# Side-chain changes in a minibinder against a Tse2 toxin domain protein

The starting design was a helical minibinder of 80 residues that rested its third and fourth helices against the target, a Tse2 ADP-ribosyltransferase toxin domain-containing protein from Pseudomonadota.

Target sequence: MATTDTDLYRSVMDKNFKSIKVGVYPGDGVLDPRWEATTYFSKKLNRDVISKADVNIVIGGANGPEVEAGGGTSLHDVSGWFPTKEFWIPNGTEYSDEIFIRKDGKQKSCPSNPGLKGYHYQLEPRTRMTVAAFKGALDNMARAAVVQQCRLAKV

Starting design: MDFTKEEVAKLLKDAIKNLEESPKKIEAAKKVVKIAKEYLEEQGKKEELEKNYEKVFGNKDVDTYSEVLLALEILLVLVE

Here is the predicted structure of the unmutated complex.
Amino acid sequence: MATTDTDLYRSVMDKNFKSIKVGVYPGDGVLDPRWEATTYFSKKLNRDVISKADVNIVIGGANGPEVEAGGGTSLHDVSGWFPTKEFWIPNGTEYSDEIFIRKDGKQKSCPSNPGLKGYHYQLEPRTRMTVAAFKGALDNMARAAVVQQCRLAKV
Amino acid sequence: MDFTKEEVAKLLKDAIKNLEESPKKIEAAKKVVKIAKEYLEEQGKKEELEKNYEKVFGNKDVDTYSEVLLALEILLVLVE
């Protein structure tokens, strides 16, 4: 069991997480990476666009498909990186040792707000593991983040 | 209700453990959610419920495994 050492923020697309509505916890899957590439029609570009998967999934054994290390869920250590709602993972949030938090070594400027600077982070499987186990670890981390938010608001 | 703070905390801890061990116990866990919310209102902590619990769930009755587990965990923070 490990804990985060900085605040982290996950961009939340409303259409993907309709359940809880209210912006602080959109439900299970808030920390899901894009599991598979998707294709959609872009009216702006007047063509189909491929959104790449964030992870590489391979055929697993008896326990189902597996995710390889090296890809994962994108986060930033500053609020407001995207013009979306955000899920806050406070500093001190507990997470499973099955998750590796990779920090990019280079601070970046936000494209739409160059005065805003921050680091990109990625939640990765520490080793190759089942998709089900990785998703479970991410969902547990999201719940731990809400519990930590509540602890920080109390007192 | 006549529960003490310690008794409500124990109900919540037991419900969390039981639900984690057996998702079939979700209905019993929902009853503990209701008990803990009523306890907090009777103790004059309605503002903490609004600030921490209702901010997450609104007025929704929690229903899924994940919602009920999170509700129990939030309520335990508020009770303790």

On binder helix 4, S66 formed a hydrogen bond to target R143, and L70 lay against target Y25, R143 and V146. Binder E73, I74 and V77 continued along the target helix that carries V147, C150 and R151. From helix 3, K51 and N52 met target A153 and C150, while K55 and V56 covered the target loop around V24 and Y25. Binder K60 sat near the like-charged target K21.

All structures and outcomes here are computed predictions, and real binding may differ.

## K55A and F57H

The first variant changed binder K55, which touched target V24, and F57, which had no steady target contact. It was expected to be a much weaker binder than the starting design and could not be placed reliably. Alanine may be too short to reach V24, although the histidine could equally have been responsible.

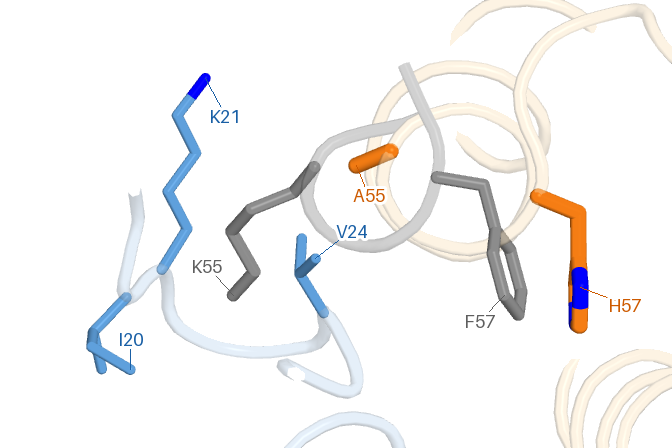
K55A and F57H near target I20, K21 and V24, with old side chains in gray, new ones in orange and target residues in blue. Dashes in these pictures mark polar contacts in a single prediction; the text follows the consensus of the predictions, so the two can differ.

## F57A and E73D

Alanine replaced binder F57, and E73, which rested on target V147, was shortened to aspartate. The predicted effect was strongly negative, and no dependable arrangement of the complex emerged. Removing the ring may have disturbed the binder's own packing, and aspartate offers less carbon surface to a valine.

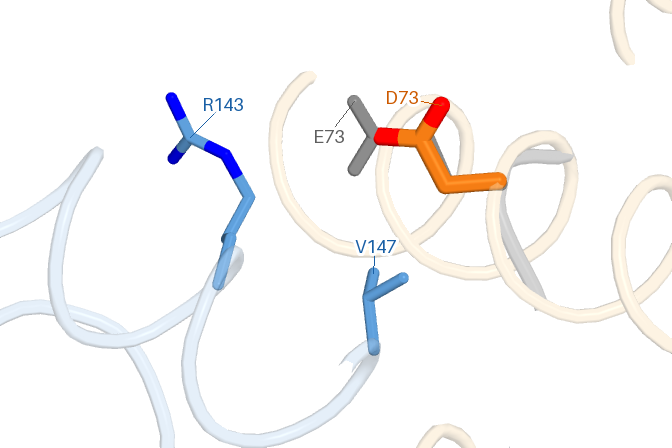
E73D near target R143 and V147, with the variant laid onto the earlier design's pose.

## L70M and I74K

Binder L70, in contact with target Y25, R143 and V146, became methionine, and I74, against target C150, became lysine. The pair was computed to be highly unfavorable. The binder's position became uncertain, plausibly because a charged amine is costly to bury against a nonpolar surface.

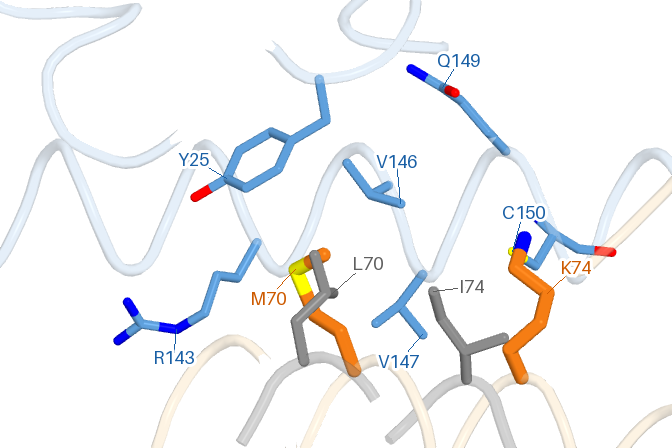
L70M and I74K superimposed on the earlier pose, among target Y25, R143, V146 and C150.

## V56L and L69R

This variant put leucine at binder V56, which touched target V24 and Y25, and arginine at L69, which only grazed target R143. Predicted binding was essentially unchanged, so the starting design was retained. L56 now met target V146, and binder I74 gained contact with target V146 and V147. R69 lay against target R143, bringing positive charges together. The added nonpolar packing may have been offset by this repulsion and by the lost loop contact.

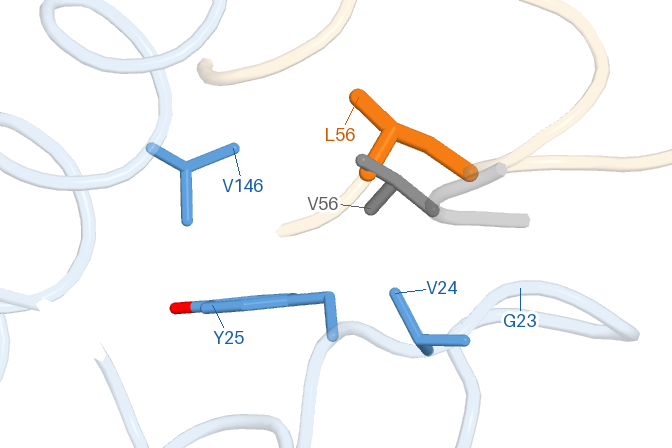
V56L with target G23, V24, Y25 and V146.

## F57I and E73D

Aspartate was tried again at binder E73, beside target V147, now with isoleucine at F57, which lacked a regular partner on the target. The changes were predicted to weaken binding greatly, and the complex was poorly defined. Keeping a sizeable hydrophobic residue at position 57 was therefore not enough in the presence of the shorter acid.

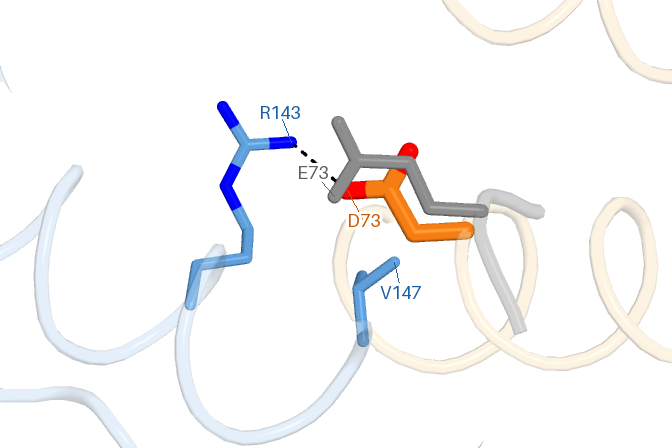
E73D beside target R143 and V147.

## F57V and E73Q

At the same binder positions, valine replaced F57 and glutamine replaced the glutamate lying on target V147. A much weaker binder was expected. Q73 still touched V147 and V57 made no steady target contact, but neighboring binder V56 lost its contact with target Y25. This suggested that the phenylalanine helps hold helix 3 against the target loop.

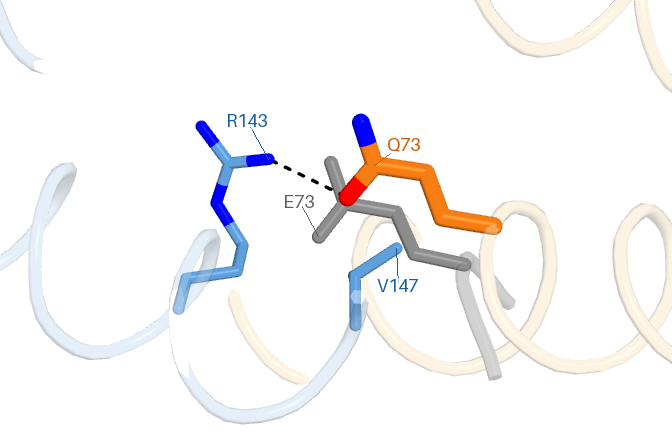
E73Q beside target R143 and V147.

## K55V and L70Q

Binder K55, next to target V24, was changed to valine, and L70, against target Y25, R143 and V146, to glutamine. The predicted effect was large and negative, with no trustworthy placement of the binder. A polar amide is probably a poor substitute for leucine between a tyrosine ring and a valine.

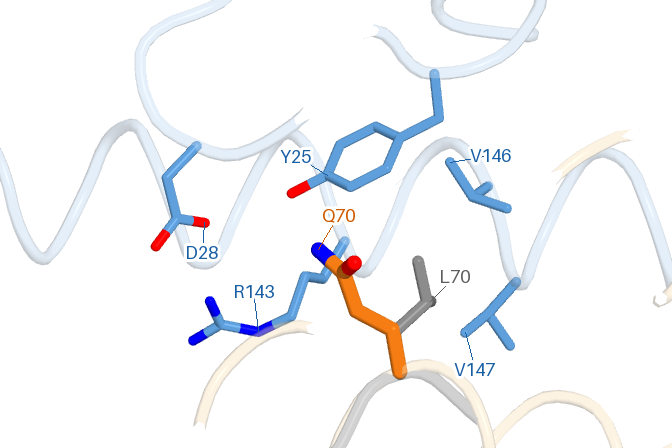
L70Q overlaid on the earlier pose, with target Y25, D28, R143, V146 and V147.

## E73D and V77Y

E73D, at the contact with target V147, was combined with tyrosine at binder V77. That valine lay on target C150 and R151 and made a backbone hydrogen bond to target K154. The combination was computed to be very unfavorable and left the binding geometry unresolved. Tyrosine may have been too bulky, although E73D had already appeared in other unfavorable pairs.

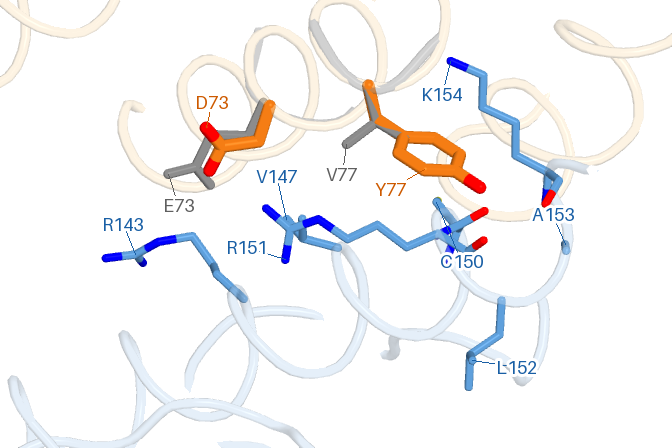
V77Y and E73D laid onto the earlier pose, near target R143, V147, C150, R151 and K154.

## E73R and E80L

Two binder glutamates were replaced: E73, on target V147, by arginine, and the terminal E80, which brushed target K154, by leucine. Binding was predicted to weaken sharply, and no reliable complex was obtained. Making the binder more positive probably suited it poorly to a target surface bearing R143, R151 and K154.

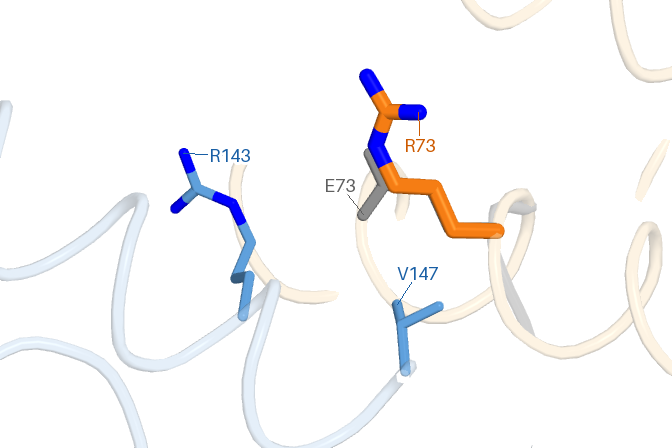
E73R superimposed on the earlier pose, beside target R143 and V147.

## I74M and V77Y

Methionine and tyrosine replaced binder I74 and V77, both of which touched target C150, with V77 also reaching R151 and K154. This variant was expected to be a far weaker binder. Its placement was uncertain, perhaps because compact, branched side chains fit around C150 better than longer ones.

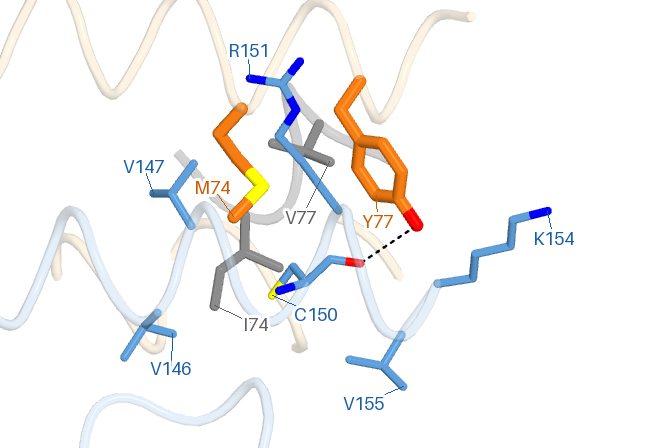
V77Y and I74M with target V146, V147, C150, R151 and K154.

## L69T and L70R

Binder L69, at the fringe of target R143, became threonine, while L70, against target Y25, R143 and V146, became arginine. The predicted effect was strongly negative. New contacts could not be assigned, but arginine at position 70 would probably bring a positive charge into a largely nonpolar site beside R143.

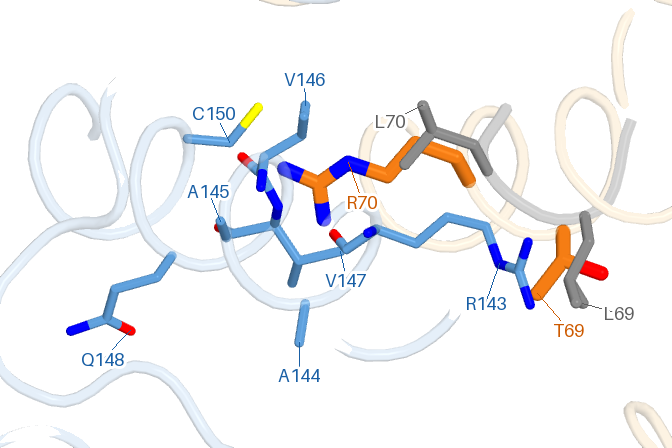
L70R and L69T overlaid on the earlier pose, along target R143, V146, V147 and C150.

## L69M and E73R

Methionine replaced binder L69, which lightly touched target R143, and arginine replaced E73 over target V147. Together they were computed to be highly unfavorable, and the binder had no well-defined position. Repulsion between R73 and target R143 was a possible cause. The starting design remained the best design so far.

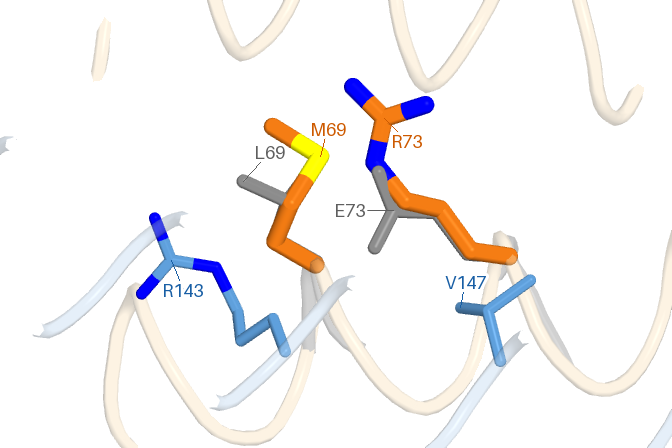
E73R and L69M laid onto the earlier pose, near target R143 and V147.

## E48N and E54Y

Binder E48 and E54, both on helix 3 and neither in steady contact with the target, became asparagine and tyrosine. The changes were predicted to strengthen binding, and both were carried forward into the best design so far. N48 formed a hydrogen bond to the backbone of target V155, while Y54 found no regular partner. An amide can donate a hydrogen bond where a charged glutamate cannot, which may have helped, but the two changes were not tested separately.

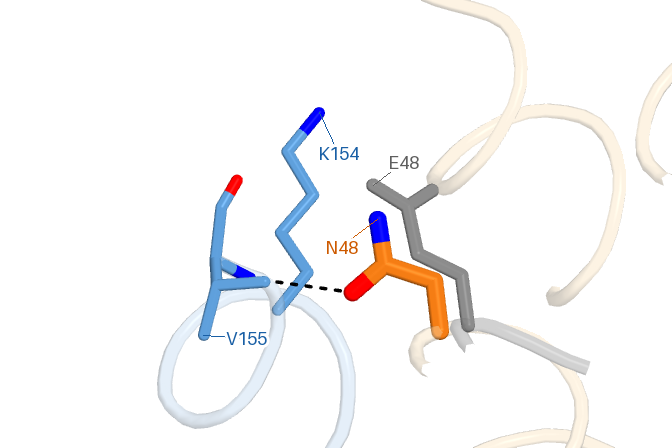
E48N with target K154 and V155.

## L69Y and E80F

On this new background, aromatic residues replaced binder L69 and E80, which had only glancing contact with target R143 and K154, respectively. The result was expected to be a much weaker binder than the best design so far. It could not be positioned with confidence, and the slight original contacts did not explain so large an effect.

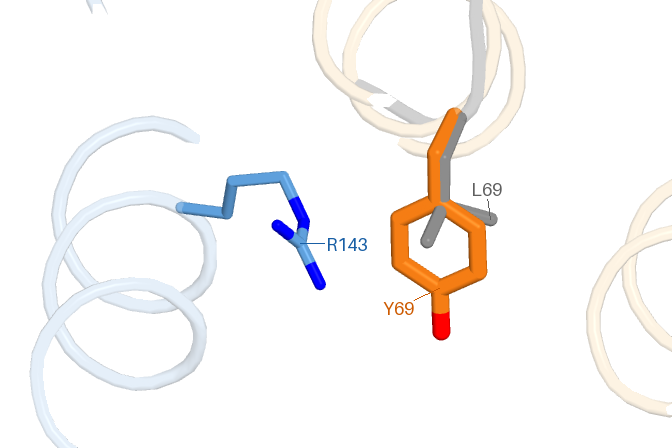
L69Y superimposed on the earlier pose, next to target R143.

## L70N and E73M

Asparagine took the place of binder L70 against target Y25, R143 and V146, and methionine that of E73 against target V147. A large negative effect was predicted, with no dependable geometry for the complex. The short, polar asparagine probably could not supply the packing that leucine provided.

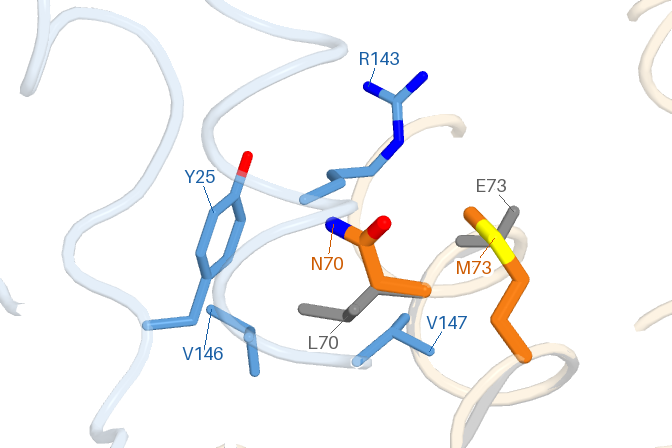
L70N and E73M overlaid on the earlier pose, with target Y25, R143, V146 and V147.

## N52F and K55I

Binder N52, which lay on target C150, became phenylalanine, and K55, which touched target V22 in the best design so far, became isoleucine. The pair was predicted to weaken binding severely. F52 spread over target C150, A153 and K154, whereas I55 had no steady target contact. Wider contact at position 52 thus gave no net benefit, perhaps because the ring crowded the interface or the shorter isoleucine let go of the target loop.

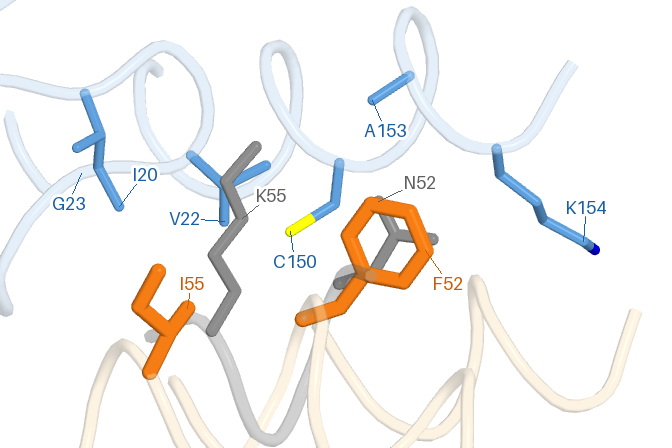
N52F and K55I with target I20, V22, C150, A153 and K154.

## D2N and E73Q

Two binder acids were converted to their amides: D2, in a loop without steady target contact, and E73, which rested on target V147. This variant was expected to be a stronger binder and became the best design so far. N2 still had no regular target partner, and Q73 only skimmed target R143 and V147, so these contacts did not explain the gain. E73Q had also been part of a very unfavorable pair with F57V, which pointed to the valine as the likelier cause there, although the backgrounds differed.

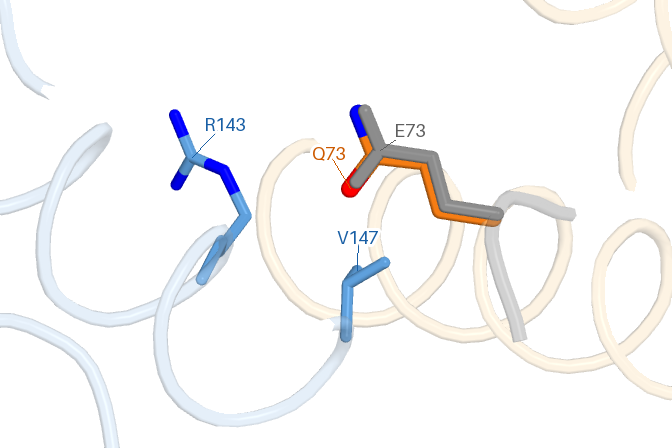
E73Q near target R143 and V147.

## F57L and L70A

In the best design so far, binder F57 now touched target I20, and L70 still met target Y25, R143 and V146. Changing them to leucine and alanine was computed to be very unfavorable. The binder could not be placed reliably, and the smaller side chains may have left gaps at both sites.

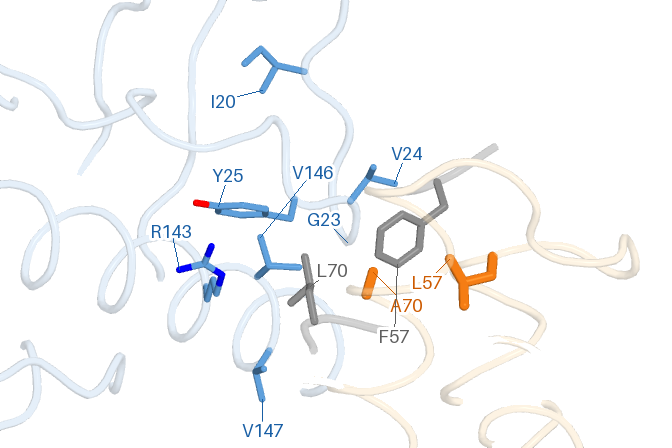
L70A and F57L with target I20, V24, Y25, R143 and V146.

## N52F and L70Y

Phenylalanine replaced binder N52 beside target C150, and tyrosine replaced L70 against target Y25, R143 and V146. The predicted effect was strongly negative, and the arrangement of the complex was uncertain. Either ring may have been too large to let the helices lie close to the target.

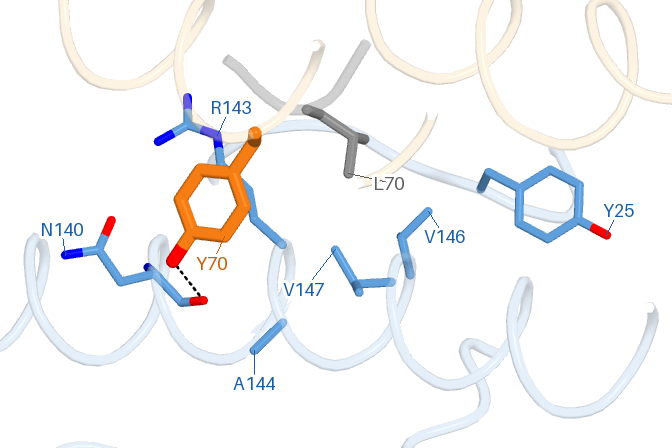
L70Y among target Y25, N140, R143, V146 and V147.

## The design with D2N, E48N, E54Y and E73Q

The best design overall carried these four changes and was expected to be a much stronger binder than the starting design.

Final design: MNFTKEEVAKLLKDAIKNLEESPKKIEAAKKVVKIAKEYLEEQGKKENLEKNYYKVFGNKDVDTYSEVLLALQILLVLVE

Its interface was predicted with confidence and kept the original packing of binder L70, I74 and V77. Binder S66 now formed hydrogen bonds to target D28 as well as R143, F57 reached target I20, L69 lay on target R143, and I74 extended to target V146. Binder E80 made a backbone hydrogen bond to target K154. The earlier hydrogen bonds from binder N48 and K51 were no longer among the main contacts, nor were any of the changed residues, so the predicted gain may have been indirect.

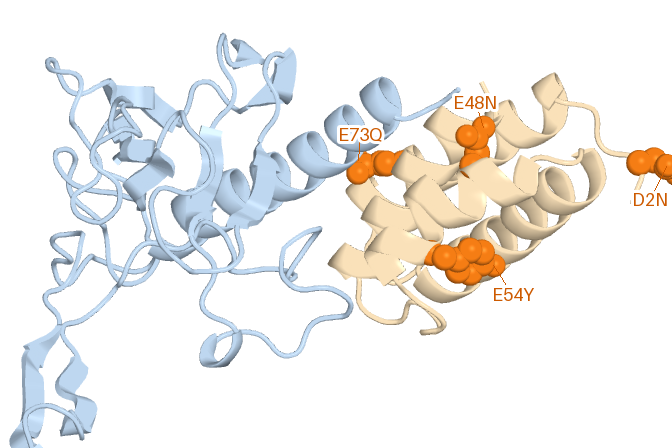
The final complex, with the target in pale blue, the binder in pale orange and the side chains that differ from the start as orange spheres.

## What this target wants from a binder

The predictions favored an aliphatic stripe on binder helix 4: leucine at position 70 against target Y25, R143 and V146, isoleucine at 74 against V146 and C150, and valine at 77 against C150 and R151. Serine at binder position 66 added hydrogen bonds at one end. On helix 3, the favored residues were asparagine at 52 beside target C150, and a long lysine at 55, a valine at 56 and phenylalanine at 57 along the target loop from I20 to Y25. Leucine at 56 and arginine at 69 were tolerated together.

The predictions argued against replacing binder L70 with anything tried, whether smaller, more flexible, polar, charged or aromatic. They also disfavored variants that replaced F57 or I74, shortened K55, put rings at 52, 69 or 77, made position 80 hydrophobic, or placed aspartate, arginine or methionine at 73. Because all changes came in pairs, these preferences remain inferences for any single position. Both predicted gains came from replacing acidic residues with neutral, polar ones outside the hydrophobic center of the interface while leaving that center intact.